Client: What surface of the target does this antibody Fv cover?

Consultant: A patch of loops and adjoining helices, mixing hydrophobic and charged side chains, on a response regulatory domain-containing protein from the PVC group. The structures and the outcomes are all modelled predictions, not measurements.

Client: The target sequence is MNEKILIIDDDIDVIEATKVVLGTKGYQVFSAVNKQEGFERVEGVVPDLIIMDVMMERMNDGIDLTRKLKQDSRYQRIPILMLTAVGQVTGFKFHVGEDDNFWLPVDDYCTKPLSLEVLLSKVEKLLHSAGKK

The starting Fv is VH: DVQLQESGPSLVKPSQTLSLTCSVTGDPRLVDYLSWIRKFPGNRLEYMGYVSYSGKTNYNPSLKSRISITRDTSKNQYYLDLNSVTTEDTATYYCANLPLFYWGQGTLVTVSA VL: DIVLTQSPATLSVTPGNSVSLSCRASQSVKDYLHWYQQKSHESPRLLIKAASYRASGIPSRFSGSGSGTDFTLSINSVETEDFGMYFCQQGYDYPLTFGGGTKLEIK

A model of the two together, with the target as the first chain:
Amino acid sequence: MNEKILIIDDDIDVIEATKVVLGTKGYQVFSAVNKQEGFERVEGVVPDLIIMDVMMERMNDGIDLTRKLKQDSRYQRIPILMLTAVGQVTGFKFHVGEDDNFWLPVDDYCTKPLSLEVLLSKVEKLLHSAGKK
Amino acid sequence: DVQLQESGPSLVKPSQTLSLTCSVTGDPRLVDYLSWIRKFPGNRLEYMGYVSYSGKTNYNPSLKSRISITRDTSKNQYYLDLNSVTTEDTATYYCANLPLFYWGQGTLVTVSA
Amino acid sequence: DIVLTQSPATLSVTPGNSVSLSCRASQSVKDYLHWYQQKSHESPRLLIKAASYRASGIPSRFSGSGSGTDFTLSINSVETEDFGMYFCQQGYDYPLTFGGGTKLEIK
Repeated sequence: MNEKILIIDDDIDVIEATKVVLGTKGYQVFSAVNKQEGFERVEGVVPDLIIMDVMMERMNDGIDLTRKLKQDSRYQRIPILMLTAVGQVTGFKFHVGEDDNFWLPVDDYCTKPLSLEVLLSKVEKLLHSAGKK
Repeated sequence: DVQLQESGPSLVKPSQTLSLTCSVTGDPRLVDYLSWIRKFPGNRLEYMGYVSYSGKTNYNPSLKSRISITRDTSKNQYYLDLNSVTTEDTATYYCANLPLFYWGQGTLVTVSA
Repeated sequence: DIVLTQSPATLSVTPGNSVSLSCRASQSVKDYLHWYQQKSHESPRLLIKAASYRASGIPSRFSGSGSGTDFTLSINSVETEDFGMYFCQQGYDYPLTFGGGTKLEIK
């Protein structure tokens, strides 16, 4: 498997743990620590999946970048797995599916604190679904 | 589901430290970031700052080094300390999550000699 | 700091009529603009999040519109329970800031 995964998260420990787990499955793993670097890496790598933290340097950085990518015809099909707190999920309406009444269209989410097993399972599911499209 | 409740003294003398507690009941995971907001007489609202689940803080520059927001994870409690208060710090104080969708009931603190 | 200017400061309305409340930001806040209602002796109640999305349990007579710097809260067919203060708040950048409020009162 040659799938490229980009992790955008300002928590170095999350990045390194995720790289180890995904690397054992043969994925090529790239990282960025803020919104600016995140977008530059999307452009340079064109990943097959993005793991996106909601809050980085600014309150809305993950949300802003997700919206920017989903509005860009070059990148809008790249699946985004959002890392979020439970309160953010219940306070924001995350879109999983075709319902247009949600504020943020994401492909799936993982709640913090992360289970790396759950993360890996969701990554595999999203990559499989994107491969069929 | 989460409930937030402020508690502390209703009267503080000038130059003292105002200390308040926000108690979180229900699902504490719904409050990753806890903010304090105050409402002055005349209906002006001011965002004071937050503390995150990891202990990181962000404070309104208008409060500079007077403010401290802390947490005790074992008690699901969050604390506001505001040093060197004056009568201009008289306000109703609220705790809320970030992005401010869930608010406590508020507690009025009067600063008076 | 991002300044939010609400107008009018007071709006008198007969129940059953419709009103619009204005919030203008000193710079673009994209759609990170939220609306709250606050009645006497109560905490703020979230009405509209992200400019146009009604919060859970908010009646459909409330709606929000706008983006960037100009935002509107509309209340169709005002009911007696709607009287009170209305605040806008930007969630775009720290420090978070609030508008000065609009008082909605019975005419």

How are residues labelled?

Consultant: Sequentially along each chain. Binder residues carry HC or LC, for heavy or light chain, and all others are the target's. The parent is the best design so far.

Client: What does HC Pro99→Tyr + LC Arg54→Tyr + LC Gly91→Asn + LC Tyr94→Phe do?

Consultant: It outperforms the start in silico and becomes the parent. In a shifted pose, CDR-H3 position 99 trades proline's contact with Phe92 for tyrosine packing against Val54, Met59, Ile63 and Gln88, with hydrogen bonds to Asn60 and the Met59 backbone. LC Asn91 keeps a backbone bond to Asn60 and adds Met59 contact, which LC Phe94 loses. LC position 54 makes no lasting contact either way. The tyrosine's reach plausibly helps, though it isn't tested alone.

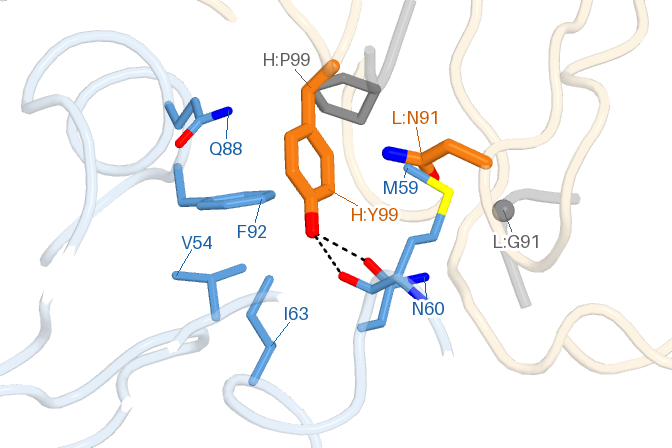
HC Pro99→Tyr and LC Gly91→Asn near Met59, Asn60 and Phe92, with old side chains gray, new ones orange and target residues blue. The close-ups each come from a single predicted structure, whose polar contacts are dashed; the description keeps to bonds found in a majority of the models.

Client: And LC Tyr53→Leu, in CDR-L2?

Consultant: The modelled interaction gets much weaker. The tyrosine lies against Trp103, and the mutant has no reliable pose. Losing aromatic packing may matter in this parent, but that is an inference.

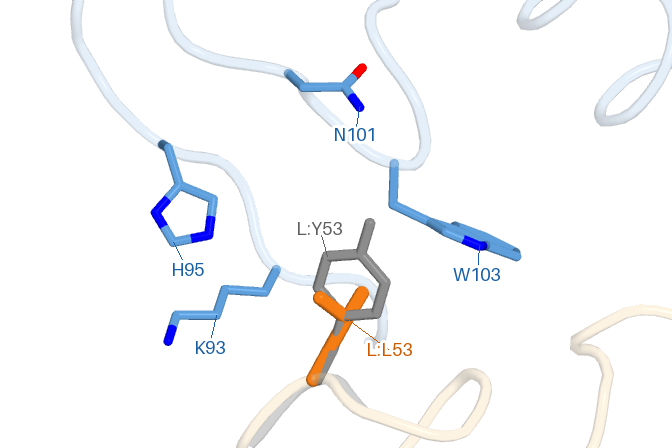
LC Tyr53→Leu overlaid on the parent's pose, near His95 and Trp103.

Client: What about HC Leu98→Ile + HC Phe101→His + LC Asp93→Val + LC Leu96→Gln?

Consultant: This mutant scores below the parent. The pose moves, and valine cannot keep the CDR-L3 salt bridge from LC Asp93 to Arg58. HC Ile98 retains Met55 and Met59, while HC His101 swaps faint contacts around Gly91 for packing on Thr90. LC Gln96 still meets Met59, now with a polar group. Either light-chain mutation could be costly.

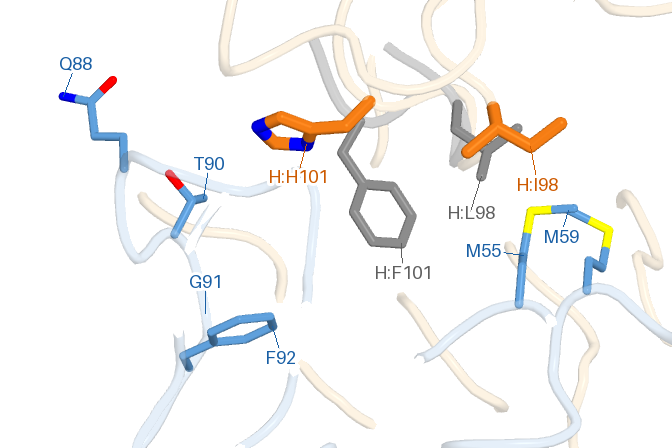
HC Leu98→Ile and HC Phe101→His near Met55, Met59 and Thr90.

Client: How does HC Phe101→Met + LC Tyr32→Gly + LC Tyr54→Asp + LC Asp93→Leu fare?

Consultant: It underperforms heavily in silico, and its placement is uncertain. In the parent, LC Tyr32 in CDR-L1 contacts Asn60, Ile63, Asp64 and Trp103 and hydrogen-bonds to Asp64. Glycine has no side chain to do that, and leucine cannot pair with Arg58. These are likelier causes than the other two positions, which have little or no contact.

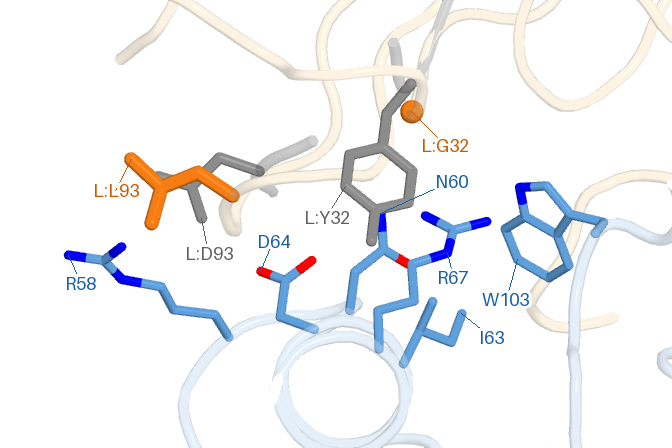
LC Tyr32→Gly and LC Asp93→Leu near Arg58, Asp64 and Trp103.

Client: Take HC Leu30→Ala + HC Tyr99→Pro + LC Tyr53→Phe + LC Leu96→Pro.

Consultant: The modelled interaction weakens. HC Pro99 touches Gln88 and Phe92 but lacks the tyrosine's hydrogen bonds and broad packing, a plausible cause. LC Phe53 keeps Trp103, and LC Pro96 keeps Met59. HC Ala30 settles against Val86 and bonds to Gly87 through the backbone, and CDR-H2 gains polar contacts with Asp10 and Asp11, without making up the loss.

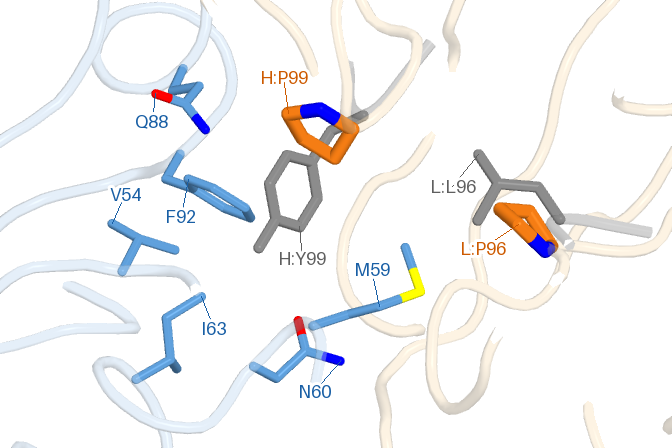
HC Tyr99→Pro and LC Leu96→Pro near Met59, Asn60 and Phe92.

Client: What happens with HC Arg29→Thr + LC Tyr53→Leu + LC Tyr92→Glu?

Consultant: It scores above the parent and replaces it. The pose shifts, and LC Glu92 forms a salt bridge with Arg58, which the tyrosine only grazed, despite sitting near the like-charged Asp64. HC position 29 stays marginal. LC Leu53 packs against Trp103, so a ring is not essential there. The same leucine scores far lower alone, so its effect apparently depends on the accompanying mutations.

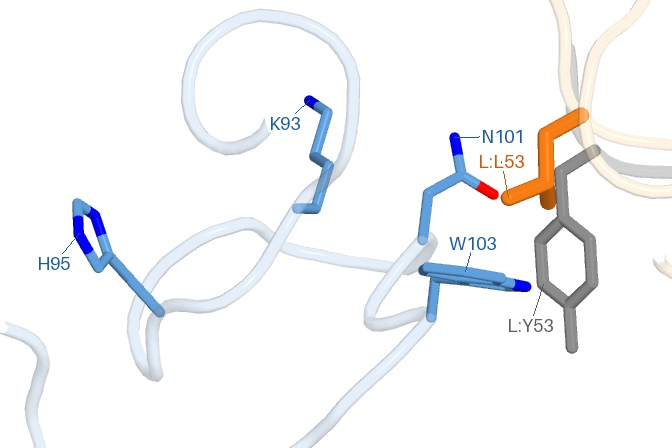
LC Tyr53→Leu near His95 and Trp103.

Client: And HC Leu100→Gly, in CDR-H3?

Consultant: The modelled interaction gets stronger, and this becomes the parent. Neither residue holds a steady target contact, but the neighbours adjust: HC Tyr99 gains Ala85 and Gly87, and HC Phe101 gains Thr90. HC Leu98 loses Met55, and LC Lys49 loses its bond to the Gly91 backbone. Glycine's flexibility may let the loop settle more favorably.

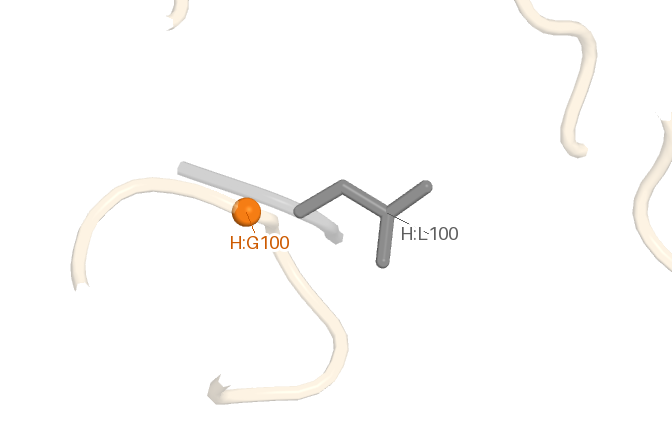
HC Leu100→Gly, with no target residue close enough to draw.

Client: What of HC Lys56→Ser?

Consultant: It scores level with the parent, which stays. Neither side chain engages the target consistently from this CDR-H2 position, so the charge seems dispensable.

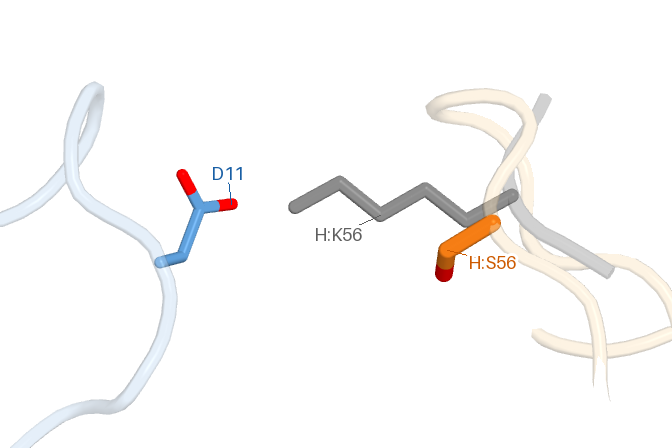
HC Lys56→Ser near Asp11.

Client: How about HC Leu98→Ile + HC Phe101→Tyr + LC Tyr32→Leu + LC Ser56→Asp?

Consultant: It falls far below the parent in silico, with no dependable pose. Leucine cannot supply the hydrogen bonds LC Tyr32 now makes to Asp64 and Arg67. The other mutations could also disturb contacts: HC Leu98 with Met59, HC Phe101 with Thr90 and Gly91, and LC Ser56 with Gly91.

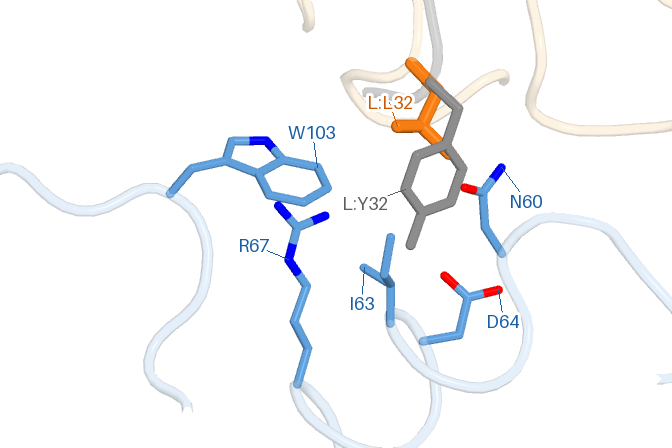
LC Tyr32→Leu near Asp64, Arg67 and Trp103.

Client: Does HC Tyr50→Phe matter?

Consultant: The modelled interaction is essentially unchanged, so the parent stands. Without the hydroxyl, this CDR-H2 ring goes from brushing Met55 to packing against it, while HC Asp32 loses its bond to the Val86 backbone. The two may cancel.

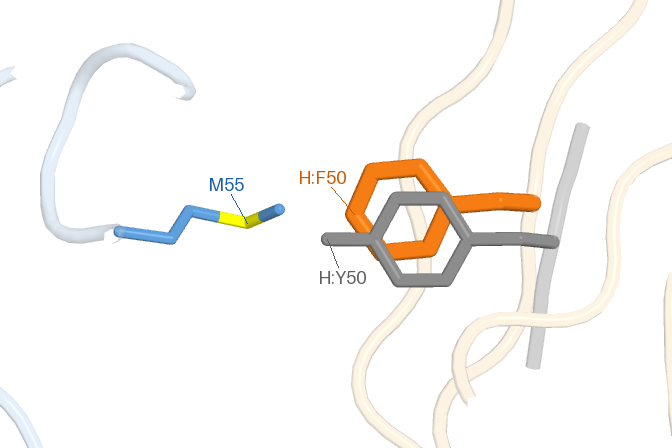
HC Tyr50→Phe beside Met55.

Client: And HC Leu30→Ala alone?

Consultant: It ties with the parent in silico and isn't kept. Both residues merely skim Val86 from CDR-H1, so side-chain size appears to matter little.

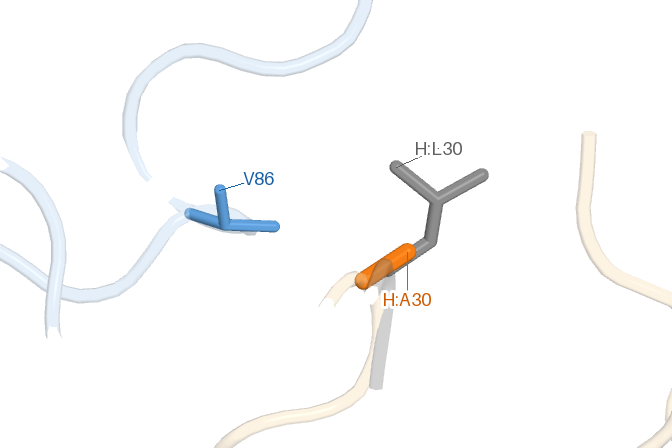
HC Leu30→Ala beside Val86.

Client: What comes of HC Tyr33→Trp + LC Tyr32→Ile + LC Lys49→His + LC Phe94→Asp?

Consultant: The mutant scores far below the parent. In an altered pose, LC Ile32 only grazes Asn60 and Arg67, losing the tyrosine's network. In the framework, LC His49 keeps Phe92 and Trp103 but lacks lysine's bond to the Gln88 backbone. HC Trp33 exchanges Ala85 for Met56, and LC Asp94 trades packing on Arg58 and Met59 for an Arg58 salt bridge. LC Tyr32 is again a suspect, though never changed alone.

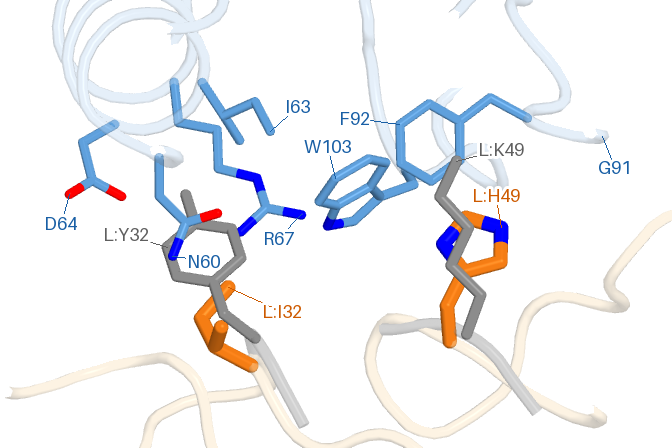
LC Tyr32→Ile and LC Lys49→His near Asn60, Arg67, Phe92 and Trp103.

Client: What about HC Tyr53→Glu + LC Lys49→Ser + LC Leu53→Asn?

Consultant: It underperforms in silico. LC Ser49 loses Trp103 and the Gln88 bond, and LC Asn53 loses Phe92. Short polar side chains probably cover this aromatic pair poorly. HC Glu53 hardly reaches Lys112, where the tyrosine packs, so opposite charges yield no salt bridge.

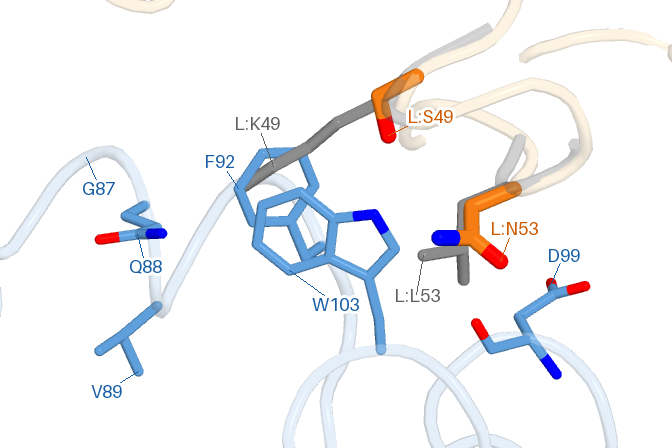
LC Lys49→Ser and LC Leu53→Asn near Gln88, Phe92 and Trp103.

Client: And HC Thr29→Leu + HC Tyr33→Val + HC Phe101→Thr + HC Tyr102→Thr?

Consultant: The modelled interaction becomes far weaker. HC Val33 loses Met55 and Ala85, both threonines lose Thr90, and HC Thr101 only skims Gly91. HC Leu29 picks up Pro113, but the smaller replacements for three rings seem to leave too much surface uncovered.

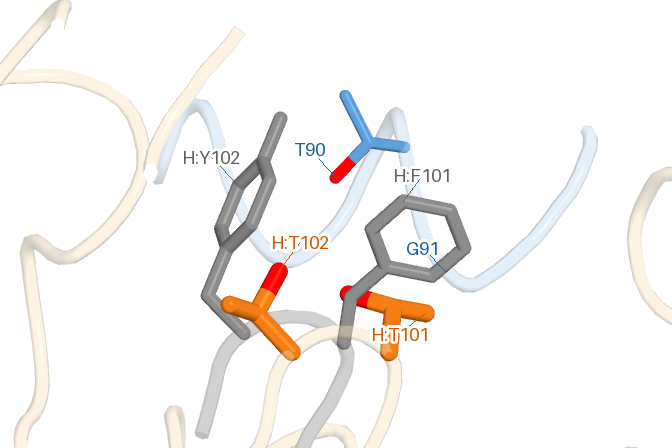
HC Phe101→Thr and HC Tyr102→Thr near Thr90 and Gly91.

Client: Which design is best overall?

Consultant: The parent that gains HC Gly100, which scores far above the start and has a confidently predicted interface. It carries HC Arg29→Thr + HC Pro99→Tyr + HC Leu100→Gly + LC Tyr53→Leu + LC Arg54→Tyr + LC Gly91→Asn + LC Tyr92→Glu + LC Tyr94→Phe.

Its sequence is VH: DVQLQESGPSLVKPSQTLSLTCSVTGDPTLVDYLSWIRKFPGNRLEYMGYVSYSGKTNYNPSLKSRISITRDTSKNQYYLDLNSVTTEDTATYYCANLYGFYWGQGTLVTVSA VL: DIVLTQSPATLSVTPGNSVSLSCRASQSVKDYLHWYQQKSHESPRLLIKAASLYASGIPSRFSGSGSGTDFTLSINSVETEDFGMYFCQQNEDFPLTFGGGTKLEIK

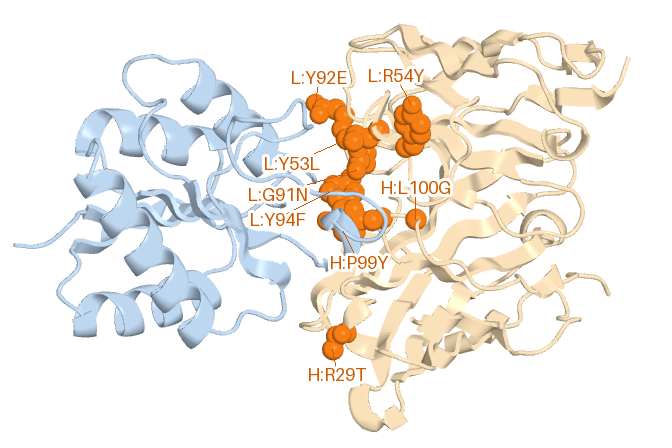
The final complex, with the target pale blue, the binder pale orange and side chains that differ from the start as orange spheres.

Client: So what does this target want from a binder?

Consultant: The predictions favor LC Tyr32, whose ring and hydroxyl serve Trp103, Asp64 and Arg67, with LC Lys30 and LC Asp31 pairing with those two charges. They favor acidic CDR-L3 residues near Arg58 and nonpolar packing around Met59 from HC Leu98, HC Tyr99, LC Phe94 and LC Leu96. HC Gly100 suits the loop, with rings at HC positions 33, 101 and 102 covering Met55, Ala85 and Thr90. Phe92 and Trp103 suit the long LC Lys49 and a hydrophobic LC position 53, though leucine there depends on context.

They disfavor replacing LC Tyr32, shrinking those heavy-chain rings, removing the acid at LC position 93, or facing the aromatic pair with short polar residues. Those warnings come from combined mutations, so each position's share is uncertain.